Target, a bacterial DUF3221 domain-containing protein: MKIILLTSFLILFFLQGCEKGYFGSPAPIKKLLENPREYDNRAVYIEGEVNEVFSLFVIKYFTVKDSTGEIIVVTDRILPKKGEKIKVRGRVAEAFSVGDKTLTVFKEERD

Starting minibinder, 94 residues: SSPEEIVERIIVGLDKIYRRIERGDTGDYYDEEFHIFLYGKLSEQTVLFILPMLRDYIRDNNISTDVVRRTIERYDLSPEIRRLLLILIRRIEQ

Predicted structure:
């Protein structure tokens, strides 16, 4: 029993940065913001609390905040409520650069 | 409403949001006329998010950038919003 738990823990460690977040282990939001290219071409999970909810006609987003950071989430789904605890599957994307600024966002995907 | 009218209203709504940020009125916000709904806090990130979404809406609906130019001419927009919209036009036309 204990040996099985240790090997499972080591397997999780070796699979960090692979598809581990895809299988339910959330990526820290700080890592998505600091190193977005590390997450190119793969879906990950984030988990946290909905902090902001916004709409302006067809334009909508919410934010998810964990212990490490907060990220804008773009979704086609119904917006969640502020304060809701959620787990979201999606991909990191870099949004429009205005002047020299680039905005990193999380695009929700269905599964 | 037509996609062109939606673009015009998004631009005016963006300017209303920007003016609220400038005066520190950044709490929860609702505006039925402009379909604005915010639970949270307005910030510079709100403005930076709206611009790429507006660009994508314009592209996805094959809307002419003349709609943006006419909106700039028709409304007394904040100088910063006008500047950002002119940059947006250049990015779409390139």
């Amino acid at each position: 029993m204990k040996i099985i738990l240790l090997t499972s823990f080591l397997i999780l460690f070796f699979l960090q940065g692979c598809e581990k977040g895809y299988f339910g282990s959330p990526a820290p939001i700080k890592k998505l913001l600091e190193n977005p290219r590390e997450y190119d071409n793969r879906a990950v999970y984030i988990e946290g609390e909905v902090n902001e909810v916004f709409s302006l006609f067809v334009i909508k987003y919410f934010t998810v905040k964990d212990s490490t950071g907060e990220i804008i989430v773009v979704t086609d789904r119904i917006l969640p409520k502020k304060g809701e605890k959620i787990k979201v599957r999606g991909r990191v994307a870099e949004a429009f650069s205005v002047g020299d600024k680039t905005l990193t966002v999380f695009k929700e995907e269905r599964d | 409403s037509s996609p062109e009218e939606i673009v015009e209203r998004i631009i005016v709504g963006l300017d209303k949001i920007y003016r609220r940020i400038e005066r520190g009125d950044t709490g929860d916000y609702y505006d039925e006329e402009f379909h604005i709904f915010l639970y949270g806090k307005l910030s510079e990130q709100t403005v930076l998010f709206i611009l790429p979404m507006l660009r994508d809406y314009i592209r996805d609906n094959n809307i002419s950038t003349d709609v943006v130019r006419r909106t700039i001419e028709r409304y007394d927009l904040s100088p910063e919003i006008r500047r950002l919209l002119l940059i947006l036009i250049r990015r779409i036309e390139q």

The site centred on target residues V53 to F57, which paired backbone to backbone with the binder's second strand. Binder helix 1 lay against target F54, F57 and I59, helix 2 covered the sheet around target Y61, and helices 2 and 4 met the target loop bearing F96 and V98. All structures and binding outcomes here were estimated by computation, and none was measured.

## Candidate 1

H35->L/F37->M ranked far worse than the starting design, which remained the incumbent. Binder H35 and F37 had made backbone hydrogen bonds to target F57 and S55, respectively. The variant could not be placed reliably on the target, so its contacts offered no explanation.

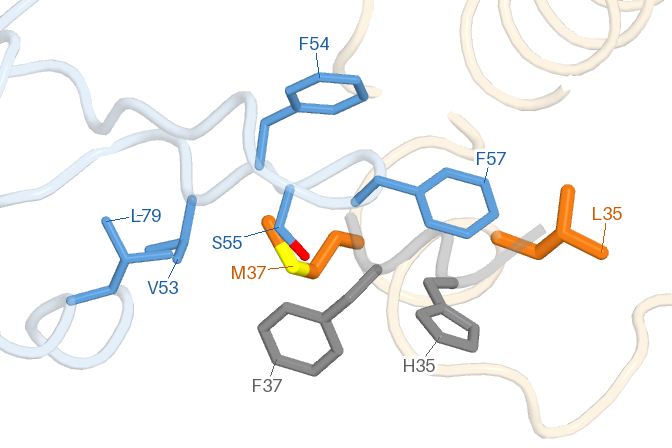
H35->L/F37->M laid onto the earlier pose, with old side chains gray, new ones orange, and target V53, F54, S55, F57 and L79 blue. Each close-up shows one of several predicted models, with close polar atoms joined by dashes; the description keeps to bonds found in a majority of the models.

## Candidate 2

H35->R/R55->Y was predicted to be harmless, but did not displace the incumbent. Binder R35 still touched target F57, without the backbone bond, and Y55 took over the contact with target F96. Arginine and tyrosine can both lie against aromatic rings, which may explain the tolerance.

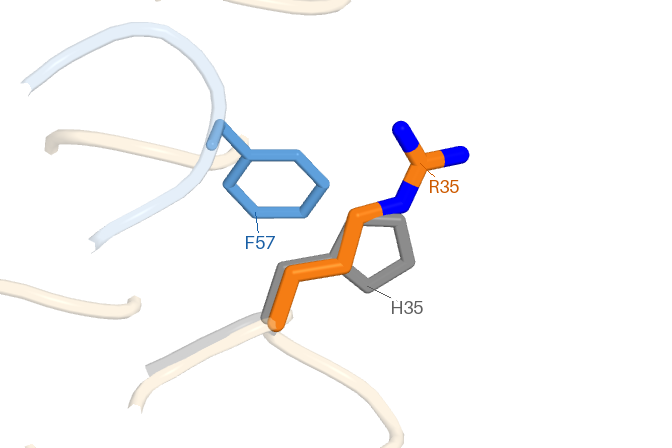
H35->R beside target F57.

## Candidate 3

H35->F/L38->W was far inferior by the score. Binder F35 stayed against target F57 but lost its backbone bond, while W38 spread beyond target F54 to E52 and Y61. The hydrogen bond from binder T46 to Y61 disappeared. The bulky indole may have crowded this corner, although candidate 2 had lost both bonds without penalty.

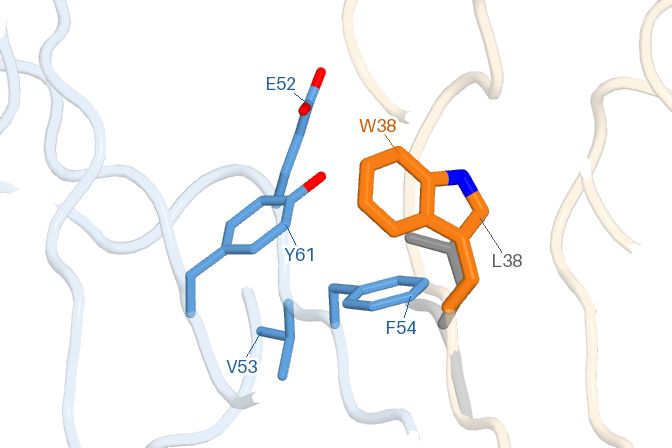
L38->W among target E52, V53, F54 and Y61.

## Candidate 4

In helix 1, R9->H/I10->Q/I17->Y was predicted to be severely damaging. Binder H9 and Y17 kept their target partners, F57 and F54. Q10 gained hydrogen bonds to the backbone of target L56 and V58, but put an amide among nonpolar side chains, where shedding water may have cost more than those bonds returned.

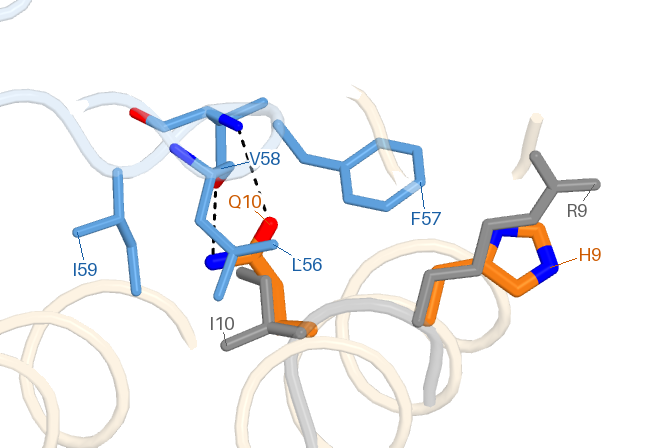
R9->H/I10->Q near target L56, F57, V58 and I59, with the old binder laid onto the new pose.

## Candidate 5

G40->W/R55->V was computed to be unfavorable. Binder W40 rested on target E52, which glycine had only grazed, while V55 no longer held target F96. Lost loop flexibility, the shorter reach of valine, or both could have been responsible.

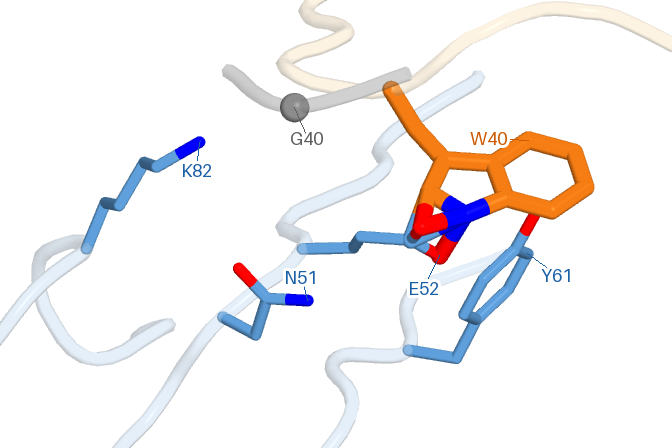
G40->W with target N51, E52, Y61 and K82.

## Candidate 6

With F37->P/Y39->E/R55->E, the design ranked far worse. The binder's backbone bonds to target V53, S55 and F57 all vanished, and binder E55 scarcely reached target F96. Proline has no amide hydrogen to donate and fits poorly in a paired strand, making it the likeliest cause, though it was not tested alone.

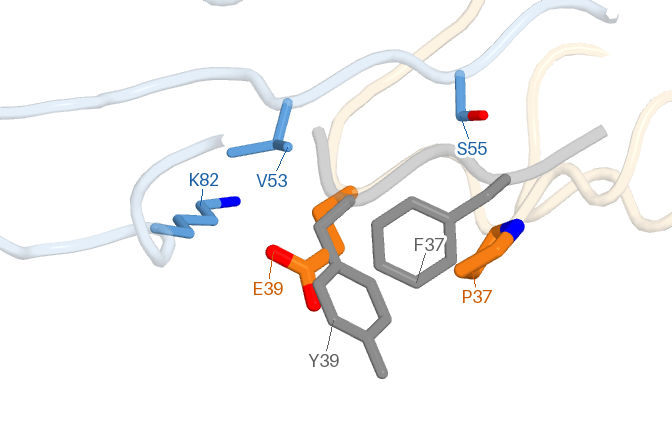
F37->P/Y39->E facing target V53, S55 and K82.

## Candidate 7

L38->Y/P52->S was predicted to be helpful, and this candidate became the incumbent. Binder Y38 preserved the contact with target F54 and added a hydrogen bond to target E52. Binder S52 lay against target F96, as proline had. The gain could have come from the new bond or from relieving helix 2 of a proline.

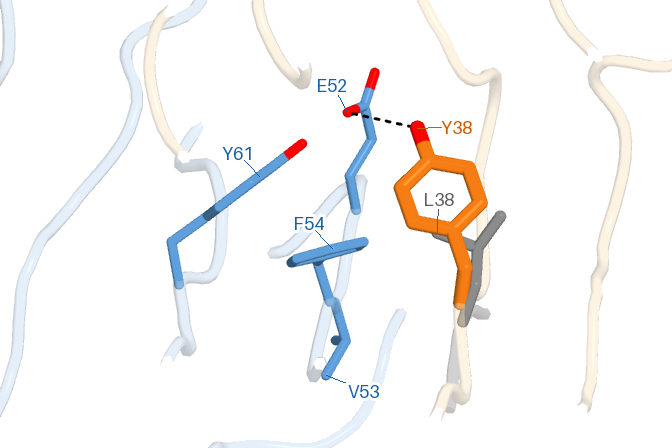
L38->Y beside target E52, V53, F54 and Y61.

## Candidate 8

L48->F/F49->E ranked worse than the new incumbent. Binder F48 settled on target V98. F49 had spanned target I59, K60, Y61, I72, V74 and L103, of which glutamate kept only Y61 and I72. A carboxylate was probably ill suited to this largely nonpolar patch.

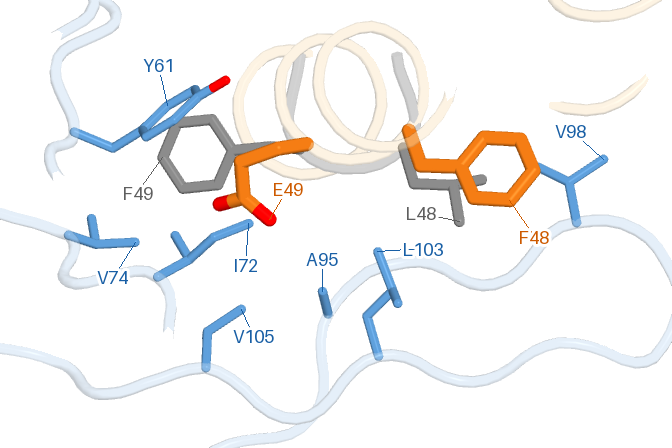
L48->F/F49->E with target Y61, I72, V74, A95, V98, L103 and V105.

## Candidate 9

F37->S/I50->L/Y57->M was predicted to be tolerated, leaving the incumbent in place. Binder S37 gave up packing against target V53, S55 and L79 but kept the backbone bond to S55, suggesting that the ring was dispensable. Binder L50 met target F54, L56 and I59 just as isoleucine had, while M57 let go of target V58.

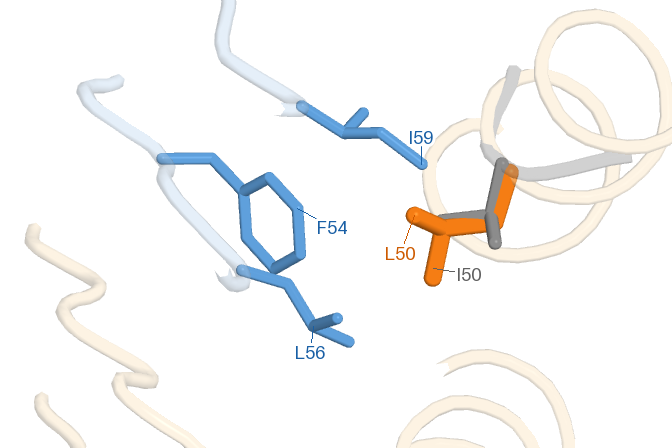
I50->L against target F54, L56 and I59.

## Candidate 10

The pair G13->V/F34->V was inferior by the score. Binder V13 pressed on target L56, and V34 still met target F57, but binder I50 lost target L56 and I59. A side chain in place of glycine may have wedged these surfaces apart.

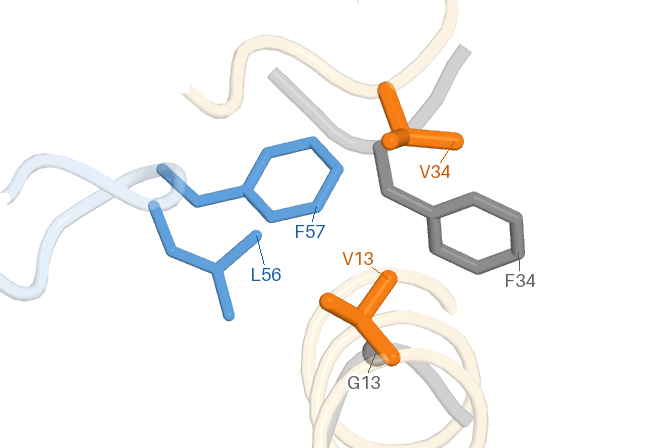
G13->V/F34->V near target L56 and F57.

## Candidate 11

R9->M/F37->I/L48->Y ranked about level with the incumbent and was not kept. Binder M9 stayed on target F57, I37 retained the backbone bond to target S55, and Y48 reached target S97 and K101. The contact at binder position 9 seemed not to require a charge.

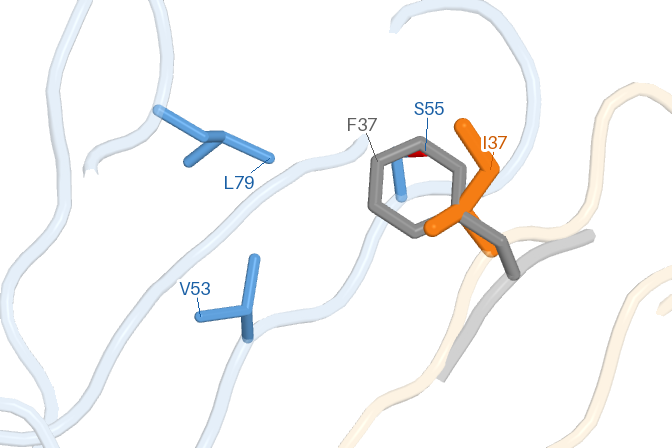
F37->I with target V53, S55 and L79.

## Candidate 12

T46->V/L84->V was predicted to be harmful. Valine resembles threonine in shape but lacks its hydroxyl, and binder V46 kept target F54 while losing both packing and hydrogen bonding to Y61. Binder V84 fell short of target V98. Either loss could have accounted for the decline.

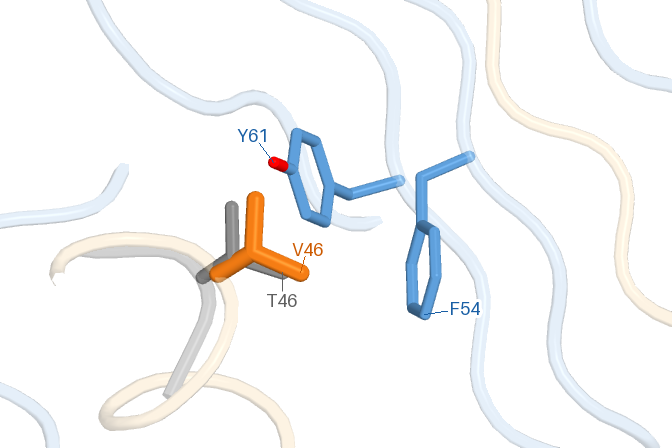
T46->V beside target F54 and Y61.

## Candidate 13

I10->V/F49->T was superior by the score, and both edits were carried forward. Binder V10 retained target F57 and I59, and nearby I6 gained target V58. T49 kept only target Y61 from the broad footprint of phenylalanine, while binder M53 gained target K60 and V74. Smaller side chains may have let the helices settle more comfortably. M53 had made the same gains in candidate 8, so the difference may have lain in threonine's lack of charge or in the accompanying edits.

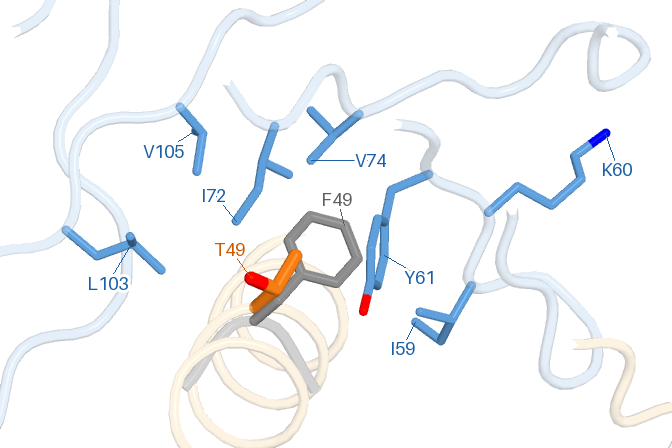
F49->T over target I59, K60, Y61, I72, V74, L103 and V105.

## Candidate 14

G13->I/F34->I/F37->N was computed to be unfavorable. Binder N37 maintained the backbone bond to target S55. I13 pushed against target L56 and F57, while binder I34 and V10 drew away from F57 and I36 lost L56. As in candidate 10, bulk at position 13 may have displaced its neighbours, but both candidates also removed the F34 ring.

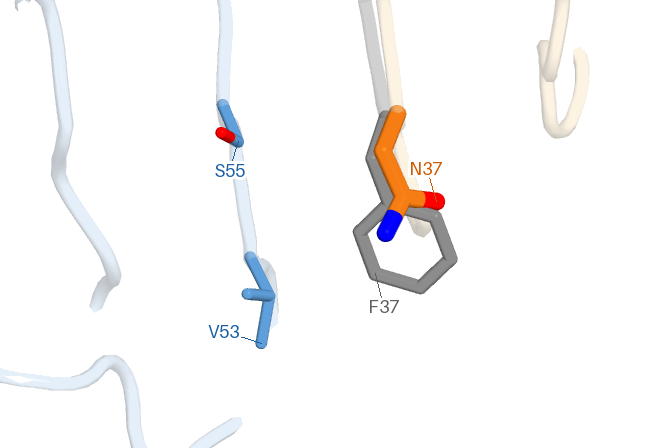
F37->N facing target V53 and S55.

## Candidate 15

F37->R/Y38->N/Y39->E was predicted to be advantageous and gave the next incumbent. Binder R37 and E39 kept their backbone bonds to target S55 and V53, and N38 still touched target F54. Packing on target V53 and K82 was lost, as was the hydrogen bond to E52, so the contacts did not explain the gain. Polar side chains may have suited a partly exposed strand, and E39 may have complemented target K82, although no salt bridge appeared.

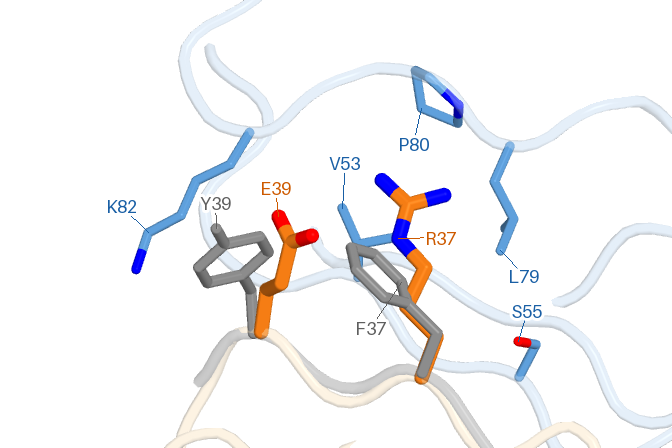
F37->R/Y39->E with target V53, S55, L79, P80 and K82.

## Candidate 16

V10->L/G40->Y ranked worse, and the incumbent stood. Binder L10 added a contact with target L56, Y40 leaned on target E52, and backbone bonds formed to target F57. Against this, binder L42 lost target F54, T46 its bond to target Y61, and I50 its contact with target I59. The added bulk may have shifted helix 2.

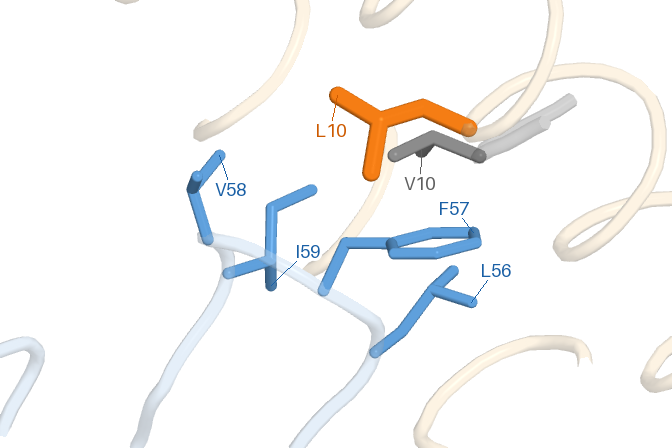
V10->L near target L56, F57, V58 and I59.

## The resulting design

Candidate 15 was the best overall and ranked far better than the start: SSPEEIVERVIVGLDKIYRRIERGDTGDYYDEEFHIRNEGKLSEQTVLTILSMLRDYIRDNNISTDVVRRTIERYDLSPEIRRLLLILIRRIEQ

Its net edits were I10->V/F37->R/L38->N/Y39->E/F49->T/P52->S, and its interface was predicted with confidence.

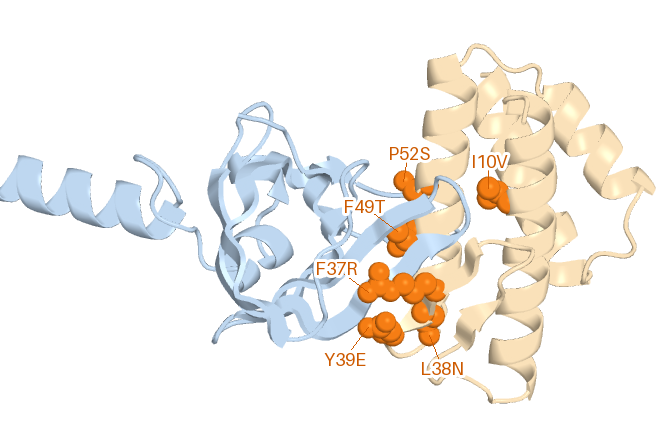
The final complex, with the target pale blue, the binder pale orange, and side chains that differ from the start as orange spheres.

The predictions favored a binder strand paired with target S55 and V53 through the backbone of positions 37 and 39, where polar side chains served well. Beside it, nonpolar binder residues V10, I17, F34, I36 and I50 covered target F54, L56, F57 and I59. Small, neutral T46 and T49 met target Y61, the former with a hydrogen bond, and M53 reached target V74. Binder L51, S52, I87, L88 and R91 gathered around target F96, with L84 on target V98, while binder E44 and D56 formed salt bridges to target K101 and K107.

Because edits always came in groups, the cautions remained inferences. The predictions disfavored candidates with proline at binder position 37, tryptophan at 38, leucine or phenylalanine at 35, glutamine or leucine at 10, glutamate at 49, or valines at 46 and 84. They also favored keeping G13 and G40, since every candidate that enlarged either gained a local contact but lost others elsewhere.